The target is a thymidylate kinase-like domain-containing protein from the DPANN group of archaea. The site is a mostly helical surface bordered by loops, with both nonpolar and charged side chains.

Target sequence: MKVIEFMGMPRAGKSTQFELVETVLSYAKKKKVRCLYEAVRNCPLDRKDRFQYNSWSLHHTINRLMEARMQDVDYILVERGIWDHAAFSIALYFDGKISKQQYLAQRRYCKGFGFLEDTVLAFFIDPETSVEREQKYHNQQGIVTNINFLSYLFEAYKRTIKKVEQKICIIDSSKPLEENTEEIFSHIEQL

Starting minibinder, 64 residues: RKLSKEEIELLKEVADALVKKFEKRHERRSKNGSDGNSSSEEEEKEELAEILKIAFKLLFKLLR

Predicted structure:
């Protein structure tokens, strides 16, 4: 069994590759695949309390990973896993939404559970492109996207990939979708 | 080269699966938005077409 995290910038093609990878593994390679989609909407807490909200989401992800690992499957695909939550805590700290002590505690906690994952696919796109894609996708009137936070998030992902102890595949989402797909499958085959 | 009945059925299954996945993703994203999604729907259809082409290229390599 291999546990694959999809982490990275908003609108960097992560969800598109997630669905493509699952489909090819399940149908073409005849593998048993479990998908853990992002489930932050299950959080009962107010989003204004950023530390509690991010912590709840992390604990929920860890619990789902532990439960999914008990299943007889070949792959678990995780949309925003443990390392994505570590990156988010860095960005929240840069944004002044959580304390240094809160950030350091959450980083240490994430590292302690990194063993639940076998590899990380890290999706990068520049903050400006992420904002443009997010506004276009969600209708610009319906969603306000903060370029400053996305810049903190971009820096947070850059720092996080240096701390990931698992095998990592870095994906530049400015490259053609097909080229990135080939790199992802090459990486998966080497696991 | 010619594809067998089984290979054609596999391509159909993959296409159907991807279409359904992107429809479900579209529905999830529409529920998260505060407005209609008419302008993003065309962009998602173009993305789906590109993904289908990539999926078929990968399947053709595997079916050799």
């Amino acid at each position: 069994m291999k546990v694959i995290e999809f982490m990275g910038m908003p609108r960097a093609g992560k969800s598109t590759q997630f669905e493509l990878v699952e489909t090819v593994l399940s149908y073409a390679k005849k593998k048993k695949v479990r998908c853990l989609y992002e489930a932050v909407r299950n959080c009962p807490l107010d989003r204004k309390d950023r530390f509690q909200y991010n912590s709840w989401s992390l604990h929920h992800t860890i619990n789902r990973l532990m439960e999914a690992r008990m299943q007889d499957v070949d792959y678990i695909l995780v949309e925003r896993g443990i390392w994505d939550h570590a990156a988010f805590s860095i960005a929240l700290y840069f944004d002044g939404k959580i304390s240094k002590q809160q950030y350091l505690a959450q980083r240490r906690y994430c590292k302690g559970f990194g063993f639940l994952e076998d590899t990380v696919l890290a999706f990068f796109i520049d903050p400006e492109t992420s904002v443009e894609r997010e506004q276009k996708y969600h209708n610009q009137q319906g969603i306000v996207t903060n370029i400053n936070f996305l810049s903190y998030l971009f820096e947070a992902y850059k720092r996080t990939i240096k701390k990931v102890e698992q095998k990592i595949c870095i994906i530049d989402s400015s490259k053609p979708l097909e080229e990135n797909t080939e790199e992802i499958f090459s990486h998966i085959e080497q696991l | 080269r010619k594809l067998s009945k089984e290979e054609i059925e596999l391509l159909k299954e993959v296409a159907d699966a991807l279409v359904k996945k992107f429809e479900k993703r579209h529905e999830r994203r529409s529920k998260n938005g505060s407005d209609g999604n008419s302008s993003s729907e065309e962009e998602e259809k173009e993305e789906l077409a590109e993904i289908l082409k990539i999926a078929f290229k990968l399947l053709f390599k595997l079916l050799r």

All structures here are computed, and each outcome reflects a model's assessment of the interface rather than a measurement. Every variant is made from the current lead, initially the starting design, which lays two helices against the site.

## Variant 1: positions 21 and 50

The binder gets asparagine in place of Lys21, which forms salt bridges with target Glu19 and Glu22, and valine in place of Glu50, which rests against target Leu177. Predicted binding after these mutations is far worse than that of the current lead. No reliable pose emerges. Losing the lysine's charge is a plausible cause, but either mutation could be responsible.

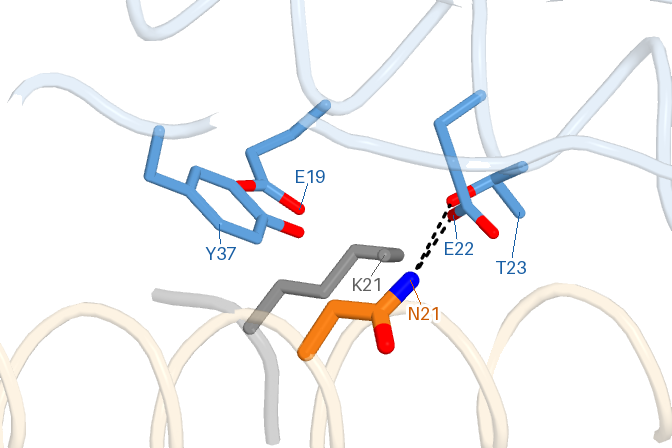
Asparagine (orange) in place of binder Lys21 (gray), with target Glu19, Glu22, Thr23 and Tyr37 (blue). In every panel, a dashed line is a polar contact in that particular model; some don't hold up in repeat predictions, and the text doesn't count them.

## Variant 2: positions 10, 32 and 44

Here we have tyrosine in place of Leu10, aspartate in place of Asn32 and glutamine in place of Glu44. Leu10 lies against target Tyr27, Asn32 hydrogen-bonds to target Arg41, and Glu44 grazes target Tyr137. The short version: binding is expected to be worse. The binder cannot be placed confidently, so contacts offer no explanation.

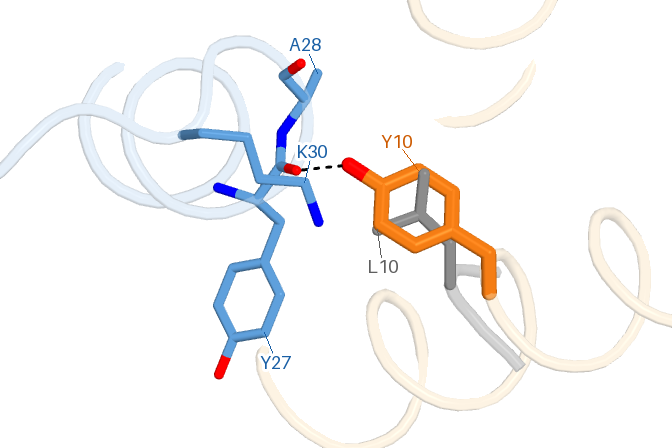
Tyrosine in place of binder Leu10, with target Tyr27, Ala28 and Lys30.

## Variant 3: positions 18, 29 and 43

This variant has threonine in place of Leu18, serine in place of Arg29 and aspartate in place of Glu43. Leu18 contacts target Leu20 and Thr23, and Glu43 pairs with target Lys136. Arg29 hydrogen-bonds to target Ser15, touches target Tyr137 and sits near target Arg11. With these in place, the target is predicted to be engaged far worse than by the current lead. The pose is uncertain, though all three side chains are shorter and may fall short of their partners.

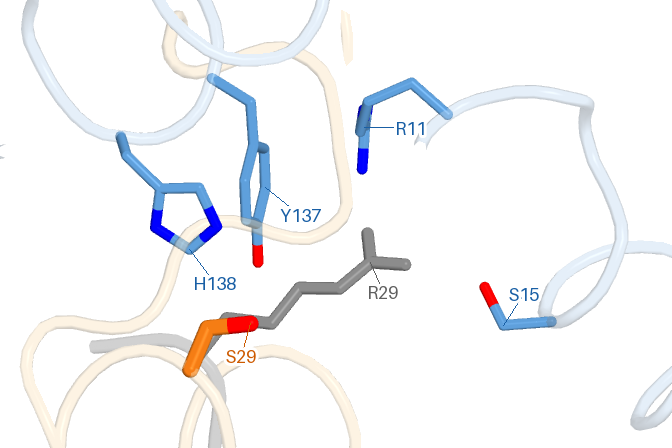
Serine in place of binder Arg29, overlaid on the earlier pose, with target Arg11, Ser15, Tyr137 and His138.

## Variant 4: positions 18 and 47

Phenylalanine goes in place of Leu18, against target Leu20 and Thr23, and glutamine in place of Glu47, which hydrogen-bonds to target Thr16. Relative to the current lead, this pair is predicted to bind worse. The ring keeps the leucine's partners and adds target Glu19, but Gln47 has no stable contact, and binder Arg25 loses its hydrogen bonds to target Ser15 and Thr16. The polar losses may outweigh the extra packing.

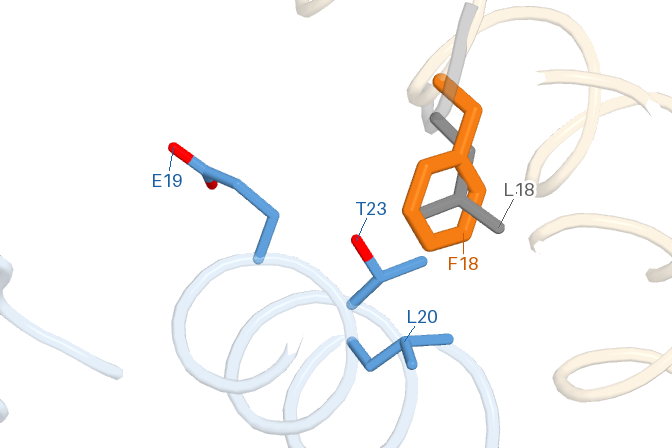
Phenylalanine in place of binder Leu18, with target Glu19, Leu20 and Thr23.

## Variant 5: positions 18, 35 and 44

The mutations are histidine in place of Leu18, histidine in place of Asp35 and valine in place of Glu44. Leu18 meets target Leu20 and Thr23, while Asp35, in the binder's loop, and Glu44 only brush target Asn139 and Tyr137, respectively. Modelled binding is far worse than that of the current lead. No dependable pose results; one guess is that polar histidine suits the leucine's nonpolar contacts poorly.

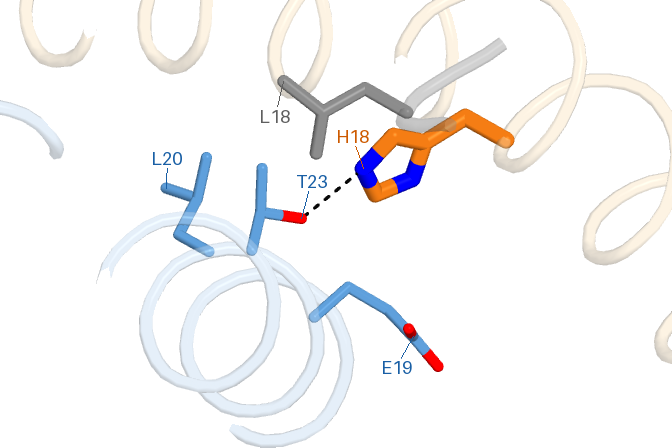
Histidine in place of binder Leu18, with target Glu19, Leu20 and Thr23.

## Variant 6: positions 11 and 33

Glutamine in place of Leu11, on the first helix, comes with asparagine in place of Gly33, in the loop. Neither original residue touches the target consistently. In short, the prediction is little or no change, and the current lead stays. Gln11 still has no steady partner and Asn33 just skims target His138, so both probably contribute little.

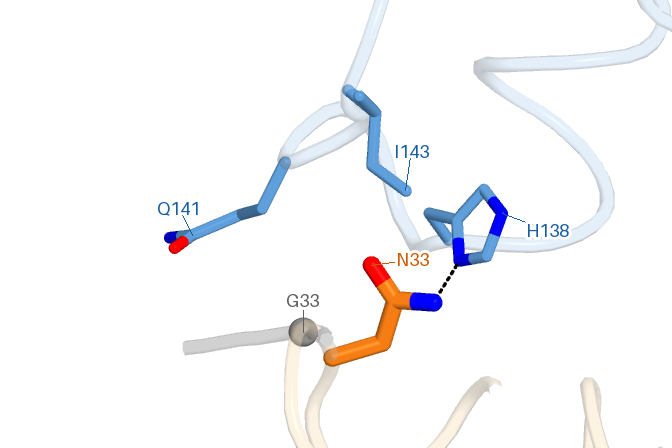
Asparagine in place of binder Gly33, with target His138, Gln141 and Ile143.

## Variant 7: positions 24, 41 and 51

Now the binder has arginine in place of Lys24, tyrosine in place of Glu41 and glutamine in place of Ile51. Only Ile51, on the second helix, has steady contacts, with target Thr16, Leu20 and Leu177. With these in place, the target is predicted to be engaged better, and all three enter the current lead.

Gln51 hydrogen-bonds to target Glu19 and the backbone of target Thr16, while Arg24 and Tyr41 find no regular partner. The salt bridge to target Glu19 passes from binder Lys21 to Arg25, and binder Ile54 picks up target Leu20. An amide can satisfy polar groups that isoleucine cannot, making Gln51 the likeliest contributor, although it is not tested alone.

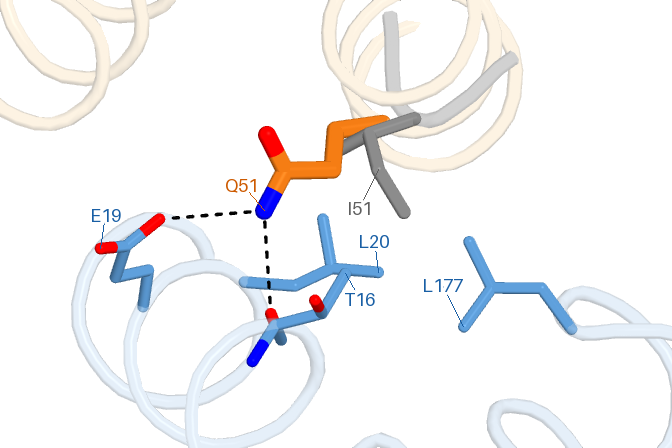
Glutamine in place of binder Ile51, with target Thr16, Glu19, Leu20 and Leu177.

## Variant 8: positions 18 and 55

Phenylalanine in place of Leu18, which now rests on target Thr23, is paired with arginine in place of Ala55, which lightly touches target Leu20 and Val24. Relative to the current lead, this variant is expected to bind far worse. Its placement is unreliable. A long, charged side chain may fit badly against that nonpolar patch, but the phenylalanine could also be at fault.

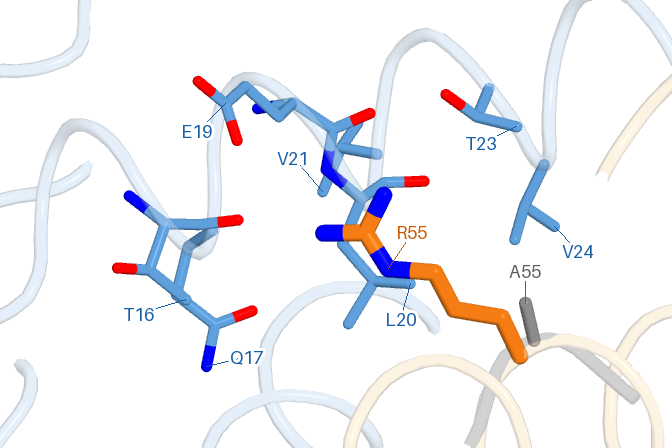
Arginine in place of binder Ala55, overlaid on the earlier pose, with target residues including Leu20, Thr23 and Val24.

## Variant 9: positions 17, 18 and 62

This one carries glutamine in place of Ala17, valine in place of Leu18 and tyrosine in place of Leu62. Ala17 sits on target Tyr27 and Leu18 on target Thr23, while Leu62 grazes target Ala28 and Lys29. Computed binding is worse than that of the current lead.

Gln17 keeps its partner, and Tyr62 packs against target Val24, Lys29 and Phe185 and hydrogen-bonds to target Glu189. However, Val18 hardly reaches target Thr23, and binder Glu47 loses its hydrogen bond to target Thr16. Gains at the helix end apparently fail to cover losses elsewhere.

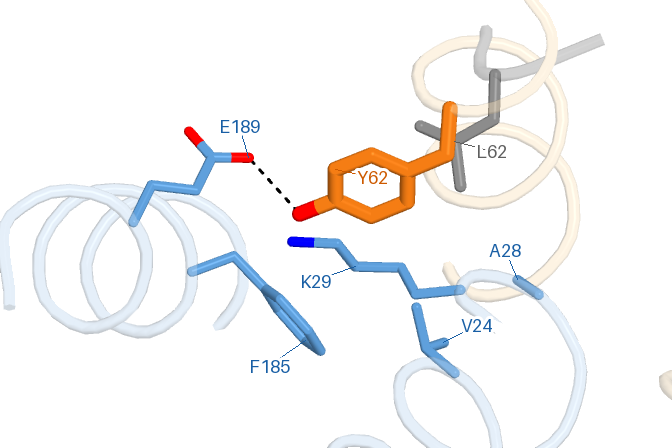
Tyrosine in place of binder Leu62, with target Val24, Lys29, Phe185 and Glu189.

## Variant 10: positions 29, 32 and 39

The binder receives glutamate in place of Arg29, arginine in place of Asn32 and glutamate in place of Ser39. Arg29 lies near target Arg11, and the other two have no steady contact in the current lead. The short version: better predicted binding, so all three are kept. Glu29 leans on target Tyr137, Arg32 brushes target His138, and Glu39 has no consistent partner. Relieving repulsion between the binder's Arg29 and the target's Arg11 is a reasonable explanation, though the mutations are not separated.

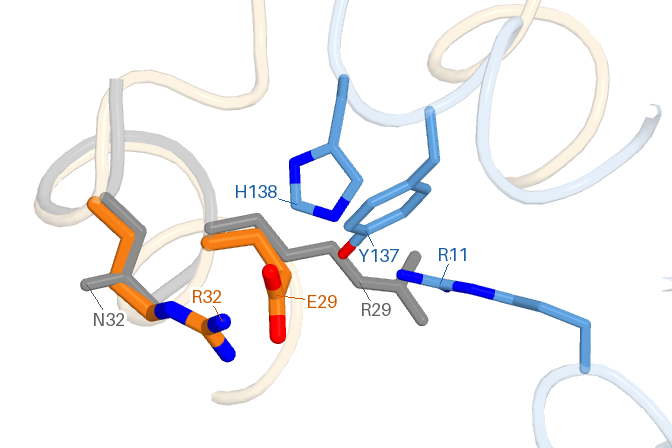
Glutamate in place of binder Arg29 and arginine in place of Asn32, with target Arg11, Tyr137 and His138.

## Variant 11: positions 14 and 40

Isoleucine goes in place of Val14, which contacts target Thr23 and Tyr27, and alanine in place of Ser40, which contacts target Tyr137. With both in place, modelled engagement of the target is better, and this becomes the current lead. Ile14 keeps the same partners, Ala40 adds target Lys136, and binder Asn37 gains a hydrogen bond to that lysine's backbone. Both replacements are a little more hydrophobic, and either may make for snugger packing.

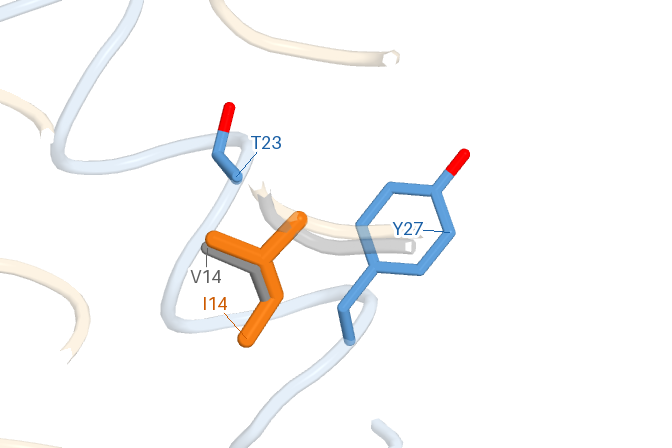
Isoleucine in place of binder Val14, with target Thr23 and Tyr27.

## Variant 12: positions 35 and 54

Glutamate in place of Asp35 accompanies histidine in place of Ile54. Asp35 now skims target Tyr137, whereas Ile54 nestles among target Leu20, Leu177, Glu178 and Thr181. Relative to the current lead, the pair is predicted to bind far worse. Glu35 makes no stable contact, and His54 retains only target Leu177 and Glu178. A salt bridge that the current lead makes between binder Glu29 and target Arg11 also disappears. A flat, polar ring probably fills the isoleucine's space poorly.

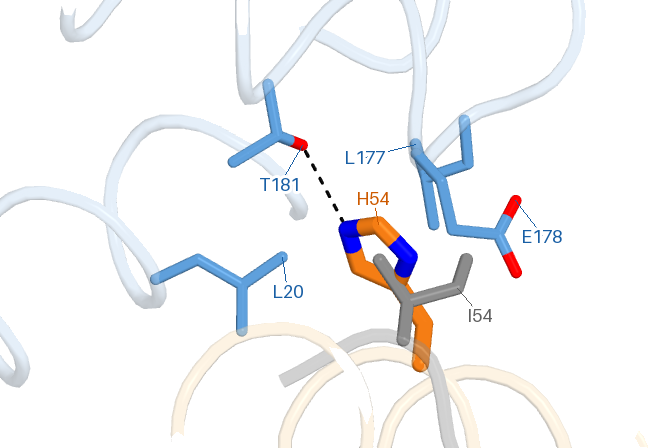
Histidine in place of binder Ile54, the old binder overlaid on the new pose, with target Leu20, Leu177, Glu178 and Thr181.

## Variant 13: positions 14 and 51

Here phenylalanine stands in place of Ile14, which touches target Thr23 and Tyr27, and histidine in place of Gln51, which hydrogen-bonds to target Thr16 and Glu19. Predicted binding is far worse than that of the current lead. Phe14 adds target Val24, and His51 lies against target Thr16 and Leu177 without the glutamine's hydrogen bonds. Binder Glu47 also lets go of target Thr16, suggesting again that packing cannot replace these polar contacts.

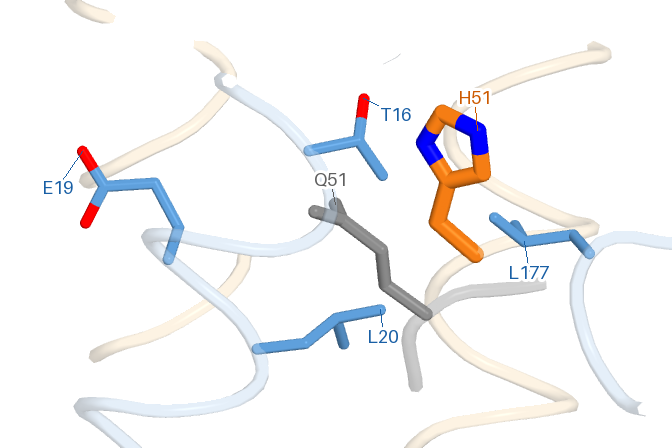
Histidine in place of binder Gln51, with target Thr16, Glu19, Leu20 and Leu177.

## Variant 14: positions 21 and 24

Asparagine in place of Lys21 returns, with tyrosine in place of Arg24. Lys21 lies along target Glu19 and forms a salt bridge with target Glu22; Arg24 has no steady partner. In brief, expect worse binding. Asn21 still touches target Glu19 and Tyr24 hydrogen-bonds to target Arg41, but the salt bridge is gone. As in variant 1, the missing positive charge may be the cost.

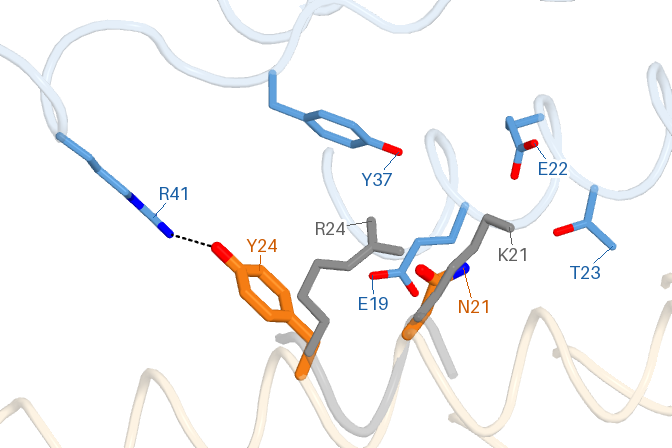
Asparagine in place of binder Lys21 and tyrosine in place of Arg24, with target Glu19, Glu22 and Arg41.

## Variant 15: positions 21, 40 and 51

The binder takes phenylalanine in place of Lys21, arginine in place of Ala40 and methionine in place of Gln51. Lys21 pairs with target Glu22, Ala40 touches target Lys136 and Tyr137, and Gln51 hydrogen-bonds to target Thr16 and Glu19. With these in place, the target is predicted to be engaged far worse than by the current lead.

Phe21 keeps only target Glu19, and Arg40 only target Tyr137. Met51 contacts target Thr16, Glu19 and Leu20 without hydrogen bonding, and binder Arg25 and Glu29 lose their salt bridges. The combined polar losses probably explain the drop.

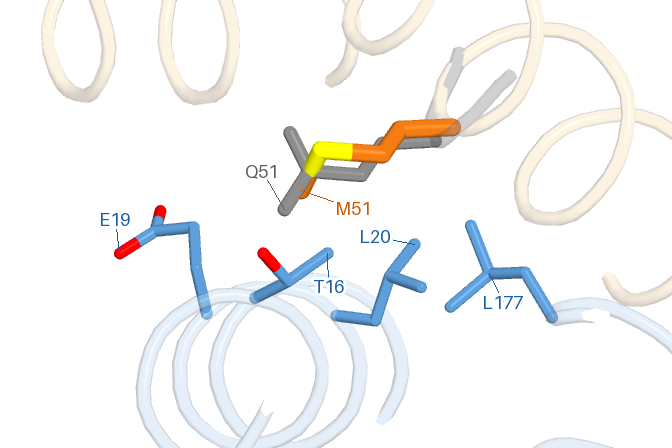
Methionine in place of binder Gln51, with target Thr16, Glu19, Leu20 and Leu177.

## What this target wants

The best design is variant 11, which also carries the mutations of variants 7 and 10. It has a confidently modelled interface and is predicted to bind far better than the start.

Final sequence: RKLSKEEIELLKEIADALVKKFERRHERESKRGSDGNSEAYEEEKEELAEQLKIAFKLLFKLLR

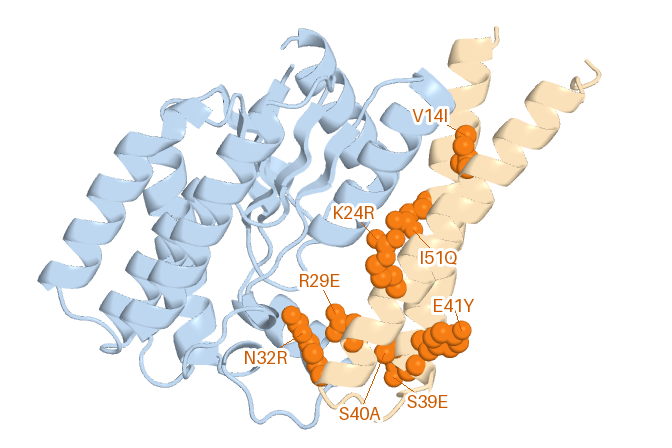
The final complex, with the target pale blue, the binder pale orange and side chains that differ from the start as orange spheres.

The predictions favor aliphatic side chains on both binder helices: Ile14 against target Thr23 and Tyr27, Leu18 against target Thr23, and Ile54 among target Leu20, Leu177 and Thr181. Around target Thr16 and Glu19 they favor hydrogen bonding, supplied by binder Glu47 and Gln51. They also favor complementary charges, with binder Lys21 and Arg25 facing target Glu22 and Glu19 and binder Glu29 facing target Arg11, along with a small residue at binder position 40, beside target Lys136 and Tyr137.

They disfavor binders that replace Leu18, remove the charge at 21, put histidine at 54 or arginine at 55, or trade the hydrogen bonds at 47 and 51 for packing. Since every variant combines mutations, these preferences for individual positions remain inferences.